Interviewer: The target is Trigger factor C-terminal domain-containing protein.

Its sequence is: MQASIKKLPDYKQIASQVKKGEVKVTPEEIEKIRQEKERREKERVRQEILQKVAEEAEIEIPEDMVQRERDLILNNLKQQVSQMLQMSFEDYLKKIQKTEQELAQSLLPEAEKRVKNLLVLKAVAEKENIRASEEEIKKETDKILRSYPNVQNIDENQLKEYTKEVIRNEKTLQLLESFIGN

The starting minibinder is: MSLPARFRIGKDDTEEEKKELLKAFFEFVLRESSAALGASDPYRLAKILGLPVSAVIEQRRRERR

Co-folded model of the target and the binder:
């Protein structure tokens, strides 16, 4: 039996009873988009400054420093594959048709770039005598500990050194940005 | 933590589309983690705290509000 319609209802009246909601963009949504664009532009500018300085710098880069950075990048990728894609790293490699060794070798240019950027930041901080004060380190470490209140057995020396480097790097990047006239 | 929509794999995606999407995910991870040198390295902080990196990233997103 082929399909047929035996009775067609008053579809104009039926359609007239359907309501369409308004589509609105809240001020909070607009502000979130603006803040994200500003964050991305700030990051882009910082990377461009570091790239241009590193290109003109004469830097001796220890091979083991590049290898360690490559391994950190690879380990971060493995965690992101597991957490965001919910897939084993073995399955990830199969789907992109690469061995782990091929992928790790492809990371060497990025690892070298990151090491150069770190060395540039350190050198500029040293020349400008940019340091984290003990008060700044304490304030920031206390803030971190409040943000993660259930963490136990923290190596406080490592946290202090991490915080010191973060503060120094942030100050150094702020100095470099000041020459752009942002 | 939410995966950006462009990296969600659909059931109807071809194997070549999945491959290209996963390669794009690789580049996304590189870009996001390279910015950490300026702000802070979430991987290093996660190791110091004994947490998954996702916990650090999620906490930082909450604090940006």
């Amino acid at each position: 039996m082929q399909a047929s319609i035996k009775k067609l209802p008053d579809y104009k009246q039926i359609a007239s009873q359907v309501k369409k909601g308004e589509v609105k963009v809240t001020p909070e949504e607009i502000e979130k988009i603006r803040q994200e664009k500003e964050r991305r532009e700030k990051e882009r500018v910082r990377q461009e400054i570091l790239q241009k300085v590193a290109e003109e710098a004469e830097i001796e880069i220890p091979e083991d420093m590049v290898q360690r950075e490559r391994d950190l990048i690879l380990n971060n990728l493995k965690q992101q594959v597991s957490q965001m894609l919910q897939m084993s790293f073995e399955d990830y490699l199969k789907k992109i048709q690469k061995t782990e060794q091929e992928l790790a070798q492809s990371l060497l240019p990025e690892a070298e770039k990151r090491v150069k950027n770190l060395l540039v930041l350190k050198a500029v901080a040293e020349k400008e005598n940019i340091r984290a004060s003990e008060e700044e380190i304490k304030k920031e470490t206390d803030k971190i500990l409040r943000s993660y209140p259930n963490v136990q057995n923290i190596d406080e020396n490592q946290l202090k050194e991490y915080t010191k480097e973060v503060i120094r790097n942030e100050k150094t990047l702020q100095l470099l940005e000041s020459f752009i006239g942002n | 933590m939410s995966l950006p929509a462009r990296f969600r794999i659909g059931k109807d995606d071809t194997e070549e589309e999945k491959k290209e999407l996963l390669k794009a995910f690789f580049e996304f991870v590189l870009r996001e983690s390279s910015a950490a040198l300026g702000a802070s390295d979430p991987y290093r902080l996660a190791k110091i705290l004994g947490l998954p990196v996702s916990a650090v990233i999620e906490q930082r997103r909450r604090e940006r509000r």

Designer: Every structure and binding outcome here is a computer prediction, not a measurement.

Interviewer: The first trial is L3A/L45E/L51F. Binder L3 rests on target M84 and L85, L45 on target Y162, and loop residue L51 on target Y148 and V151. What happens?

Designer: Predicted binding is essentially unchanged, so the starting design remains the current lead. All three keep their partners, and E45 adds hydrogen bonds to target Y148 and Y162. Binder R60 loses its bond to Y162, so gains and losses may cancel.

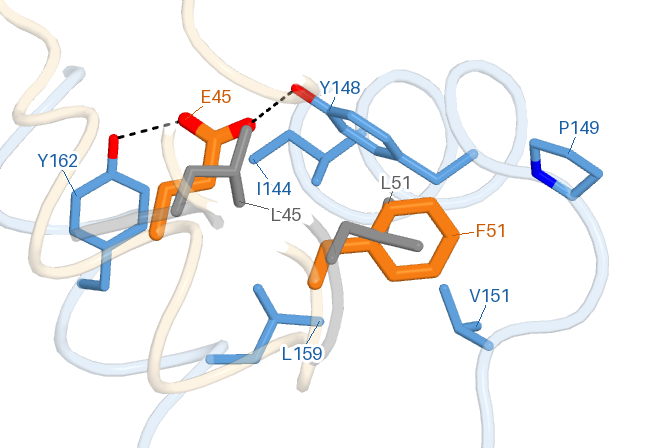
L45E and L51F near target Y148, V151 and Y162, with old side chains gray, new ones orange and target residues blue. These views use one predicted model apiece and draw its polar contacts as dashes; the text counts only contacts that most of the models share.

Interviewer: Next is K19Q/L30V/A35E, all in the first helix. K19 touches target I96 and hydrogen-bonds to Q97. L30 meets target L107 and, through a backbone bond, R114. A35 lies against target E43.

Designer: The set is predicted to be tolerated, without displacing the current lead. Q19 keeps the hydrogen bond, V30 trades L107 for target E110, and E35 forms a salt bridge with target R39. These positions seem to have some latitude.

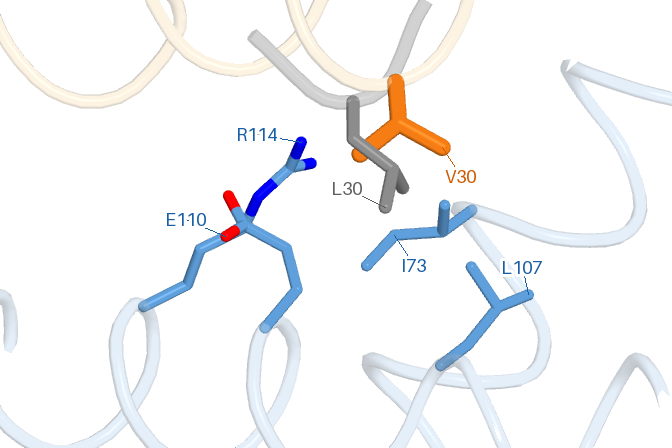
L30V beside target L107, E110 and R114.

Interviewer: What about P4I/L30Y/V53N? P4 grazes target M84, L30 sits on target L107, and V53, in the third helix, leans on target Q79.

Designer: Predicted binding stays level, and nothing is kept. I4 reaches target Q86, Y30 covers target L107 and E110, and N53 hydrogen-bonds to target N76 and Q79, while binder K19 loses contacts. Position 30 apparently accepts both smaller and larger side chains.

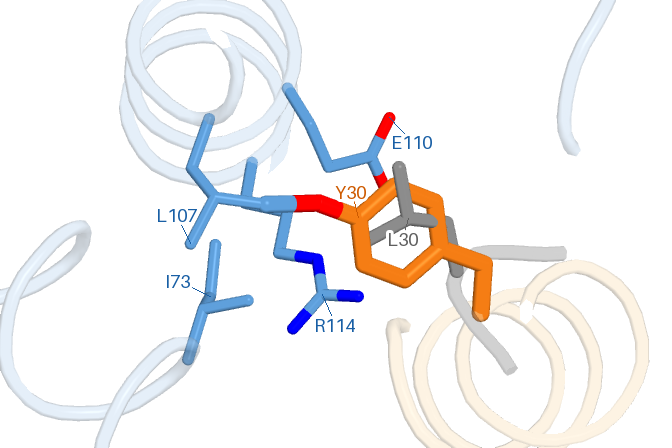
L30Y with target I73, L107, E110 and R114.

Interviewer: And F25I/S33Y? In the first helix, F25 lies across target Q80, V81, M84 and L85, and S33 hydrogen-bonds to target R114.

Designer: The pair is predicted to be harmless, and the current lead stands. I25 loses V81, while Y33 hydrogen-bonds to target E69 and lies against I73, E110 and R114. Isoleucine may cover enough of the greasy patch, or the tyrosine may compensate.

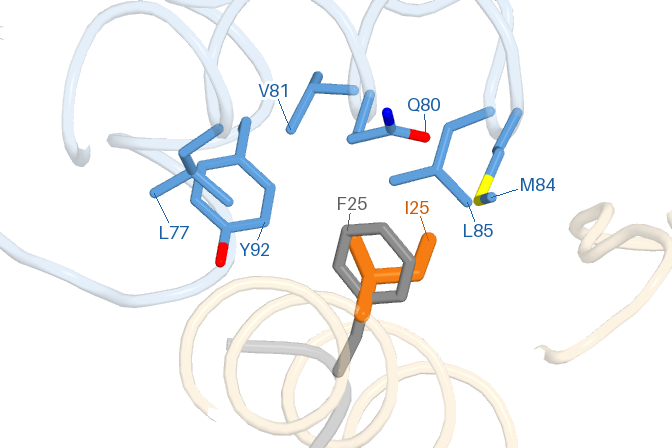
F25I facing target Q80, V81, M84 and L85.

Interviewer: Take R44A/I57F/R64Y. R44, in the second helix, lies on target Y162 and forms a salt bridge with E165. I57 brushes target Q80, and R64 sits near the like-charged target R39.

Designer: Predicted binding is about the same, so these are set aside. A44 still touches Y162, F57 remains marginal, and Y64 finds no steady partner. The salt bridge looks dispensable, although removing the repulsion could mask its loss.

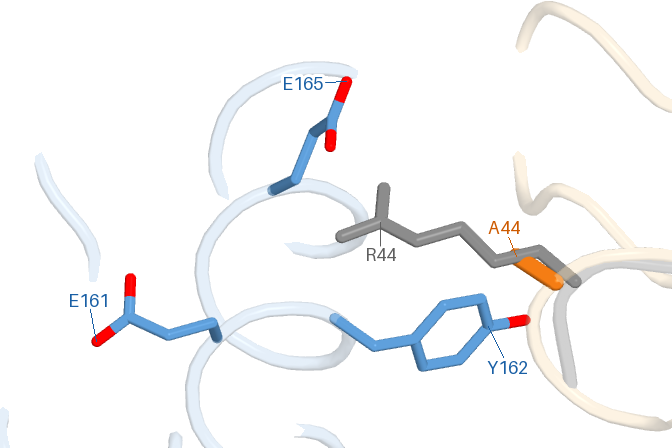
R44A near target E161, Y162 and E165.

Interviewer: How does K19Y/F25I/V56A fare? K19 contacts target I96 and Q97, F25 covers the patch around target M84, and V56, in the third helix, touches target Y148.

Designer: It is predicted to be severely damaging and is dropped. No reliable binding arrangement emerges, so there are no new contacts to read. F25I was tolerated alongside S33Y, which points toward K19Y, V56A or the combination.

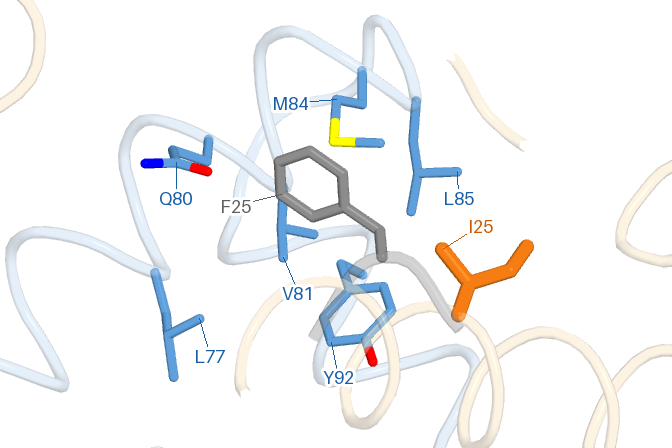
F25I with target L77, V81, M84 and L85.

Interviewer: Now L22E/L49Y/A55E. L22, in the first helix, nestles among target M87, Y92, K95 and I96. L49, in the second, meets target Y148, V151 and I154. A55 skims target Y148.

Designer: Predicted binding is sharply reduced, with no trustworthy placement of the binder, so the current lead stays. Burying a charge at 22 would be costly, and tyrosine at 49 may be too bulky, but neither explanation is tested alone.

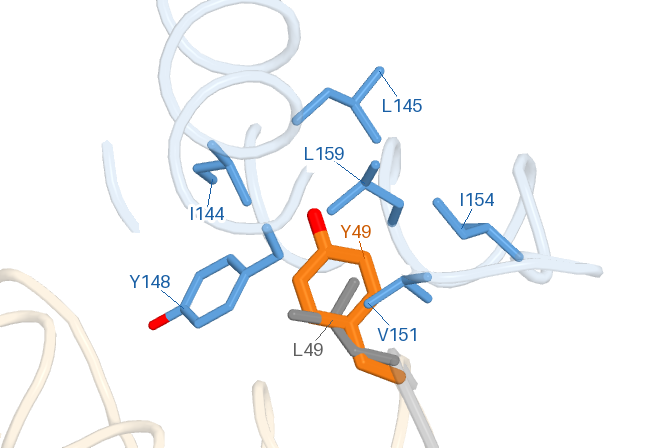
L49Y among target I144, Y148, V151 and I154.

Interviewer: What of A35V/R44Q? A35 touches target E43, and R44 engages target Y162 and E165.

Designer: These edits are predicted to be tolerated, but are not adopted. V35 has no steady contact, and Q44 retains Y162 without the salt bridge. That again suggests the charge at 44 is optional.

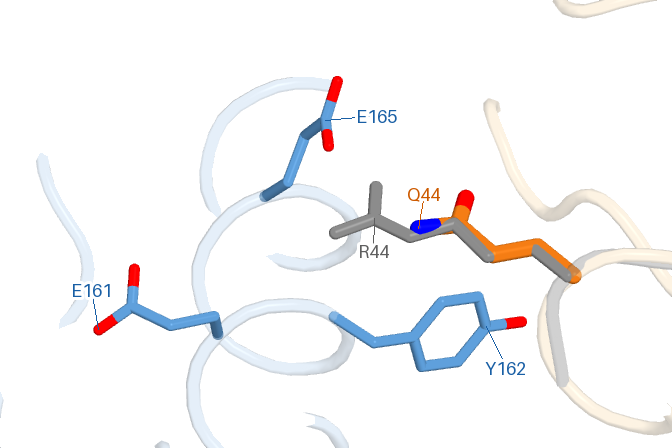
R44Q beside target E161, Y162 and E165.

Interviewer: Then L21T/E32Q/S34R, all in the first helix. Neither L21 nor E32 touches the target consistently, and S34 has a backbone hydrogen bond with target Q47.

Designer: This is predicted to be advantageous and becomes the current lead. Q32 hydrogen-bonds to target Q80. R34 keeps the Q47 bond and forms a salt bridge with target E110, despite the positive K113 nearby. T21 still has no partner, so the new polar contacts are the likelier cause, though I cannot separate them.

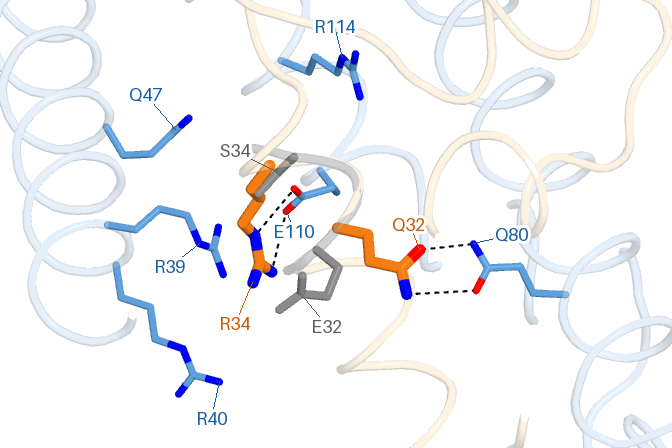
S34R and E32Q with target Q47, Q80 and E110.

Interviewer: On that design comes A36S/S54V. Loop residue A36 grazes target R114. S54, in the third helix, has backbone and side-chain hydrogen bonds with target Q83.

Designer: Predicted binding is improved, and both edits join the current lead. S36 has no steady contact. V54 keeps the backbone bond and settles against target Q83 and M84, while binder V53 gains a backbone bond with target Q79. Nonpolar packing beside the methionine may be worth more than serine's hydroxyl.

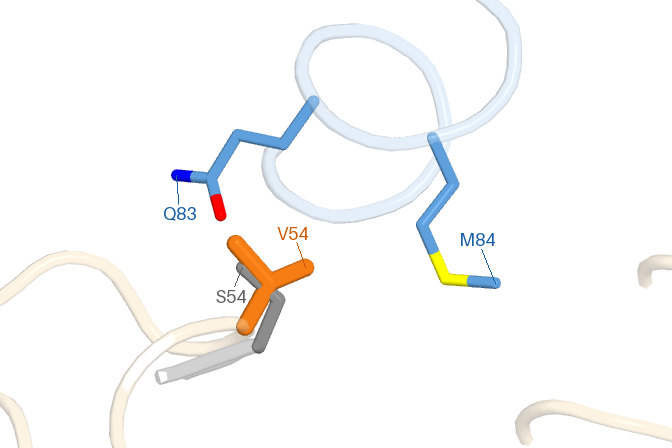
S54V against target Q83 and M84.

Interviewer: Consider F7M/S33A/Y43S. F7 only brushes target L85, and S33 is now in light contact with target N76 and R114. Y43, in the second helix, spreads over target L72, N75, N76 and Q79.

Designer: The trio is predicted to be harmful and is discarded. M7 stays peripheral and A33 makes a backbone bond with R114, but S43 hardly reaches L72 and N76. Losing the ring's broad contact is the most plausible cause.

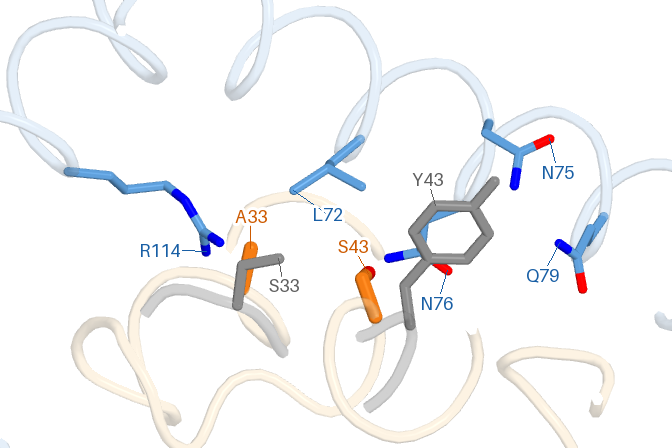
Y43S and S33A near target L72, N75, N76, Q79 and R114.

Interviewer: And Q32S/A39F/L49Y? Q32 hydrogen-bonds to target Q80, loop residue A39 touches target V166, and L49 fits among target I144, Y148, V151 and I154.

Designer: Predicted binding is greatly reduced, so the current lead holds. The binder shifts, S32 loses Q80, F39 touches target E140 and V166, and Y49 leaves leucine's partners for target L159. Both sets containing L49Y fare badly, suggesting a pocket too tight for tyrosine, though other edits accompany it each time.

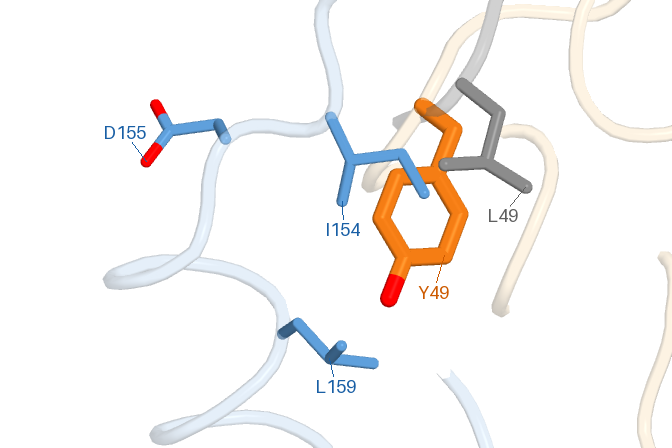
L49Y near target I154, D155 and L159, with the old binder laid onto the new pose.

Interviewer: What about F25M/Y43S? F25 covers target Q80, V81, M84 and L85, and Y43 spans target L72, N75, N76 and Q79.

Designer: The pair is predicted to be damaging and is not kept. M25 loses V81, and S43 makes only glancing contact. Isoleucine at 25 also lost V81 in a tolerated set, so I suspect Y43S more.

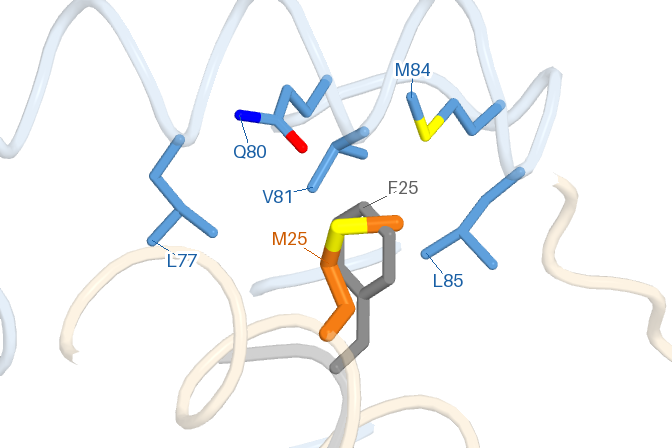
F25M facing target Q80, V81, M84 and L85.

Interviewer: Next, Q32R/P52W. Q32 has its hydrogen bond to target Q80, and loop residue P52 lightly touches target Q79 and Q83.

Designer: That is predicted to be very harmful, and the current lead stays. R32 merely skims target Q80 and M84, W52 skims Q79, and binder V53 loses its hold on Q79. Replacing proline may disturb the turn into the third helix, but the contacts do not fully explain so large a drop.

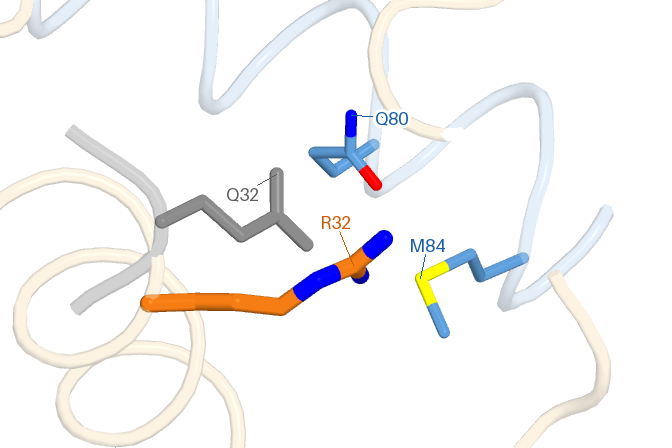
Q32R beside target Q80 and M84.

Interviewer: How about S33A/L37I/D41L? S33 grazes target N76 and R114. In the following loop, L37 rests on target Q47 and L50, and D41 now forms a salt bridge with target R114.

Designer: These edits are predicted to be helpful, giving a new current lead. A33 makes a backbone bond with R114, I37 nests among target L50, L121 and L173, and L41 lies against target L72 and R114. Better hydrophobic packing probably outweighs the lost salt bridge, since arginine's long stem also offers a nonpolar surface. No single edit can take the credit.

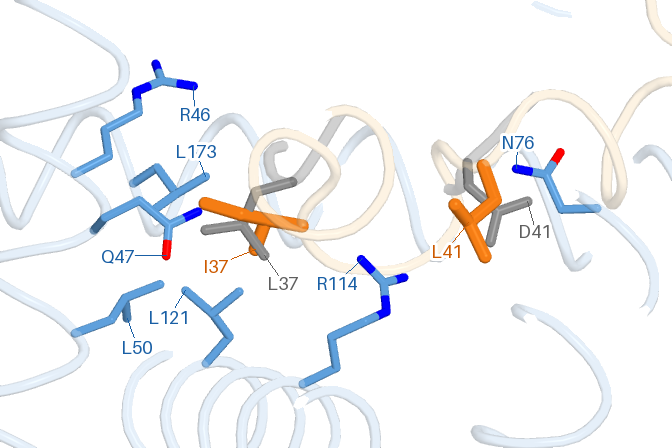
L37I and D41L with target L50, R114, L121 and L173.

Interviewer: Now M1F/I48H/E63K. M1 has no steady contact. I48, in the second helix, sits against target Q158, L159 and Y162, and E63, in the third, hydrogen-bonds to target S147.

Designer: Predicted binding is strongly reduced, and the set is rejected. F1 brushes target Q83 and K63 keeps the S147 bond. H48 abandons isoleucine's partners and hydrogen-bonds to the backbone of target D155. That polar contact seems a poor exchange for the hydrophobic fit, although the other edits may contribute.

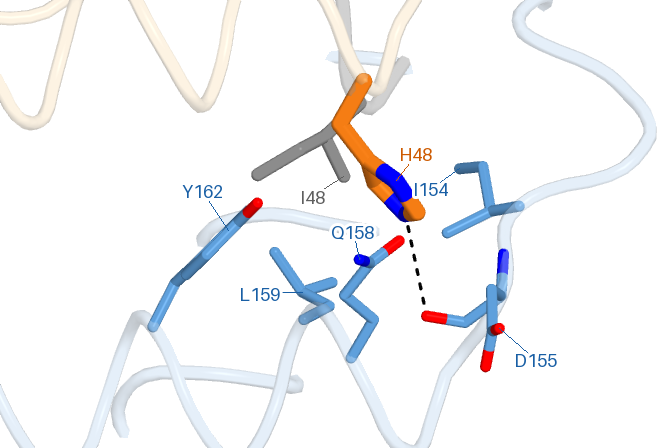
I48H near target D155, Q158, L159 and Y162.

Interviewer: What does F25M/Y43S do on this lead? F25 still covers the patch around target M84, and Y43 now adds a backbone bond with target N76 to its packing.

Designer: It is again predicted to be harmful and is left out. M25 misses target V81, and S43 holds on only to N76. Every set containing Y43S lowers predicted binding, which suggests this surface needs a large side chain.

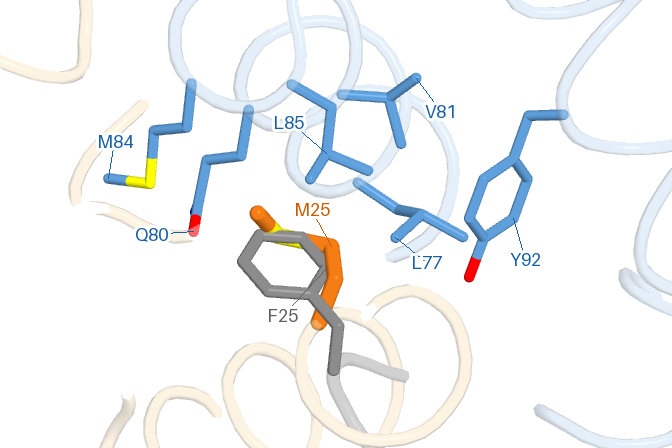
F25M with target L77, V81, M84 and L85.

Interviewer: Which design is best overall?

Designer: The one carrying L21T/E32Q/S33A/S34R/A36S/L37I/D41L/S54V. Its predicted binding is greatly improved over the start, and its interface is modelled with confidence.

Its sequence is: MSLPARFRIGKDDTEEEKKETLKAFFEFVLRQARASIGASLPYRLAKILGLPVVAVIEQRRRERR

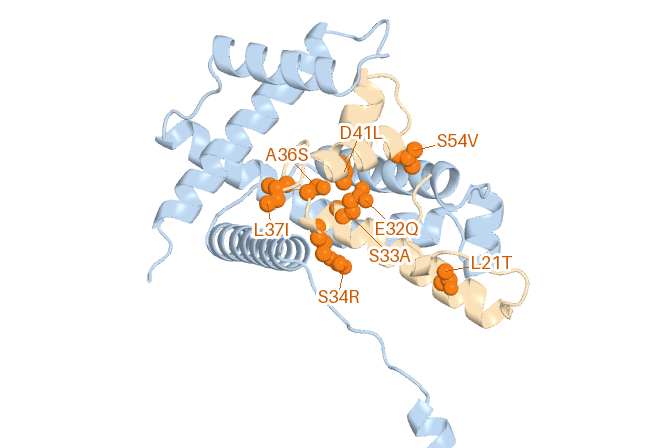
The whole final complex, with the target pale blue, the binder pale orange and side chains that differ from the start as orange spheres.

Interviewer: So what does this target want from a binder?

Designer: The predictions favor hydrophobic coverage of several separate patches. In the binder's first helix, L22 fits beside target M87 and Y92, F25 covers target V81, M84 and L85, and the untested F26 meets target L77, L103 and L107. In the loop, aliphatic I37 and L41 suit target L50, L121, L173 and L72. The second helix does best with a broad ring at 43 against target L72 and N76, and aliphatic residues at 48 and 49 against target L159, Y162, Y148 and I154. Valine at 54 suits target Q83 and M84.

Among polar contacts, they favor binder Q32 facing target Q80 and R34 facing target E110, while the salt bridges from binder positions 41 and 44 look expendable. Positions 30 and 35 accept some variety.

They disfavor sets that shrink Y43, put a charge at 22, tyrosine at 49 or histidine at 48, or combine Q32R with P52W or K19Y with F25I and V56A. Because the edits come in groups, each preference for a single position remains an inference.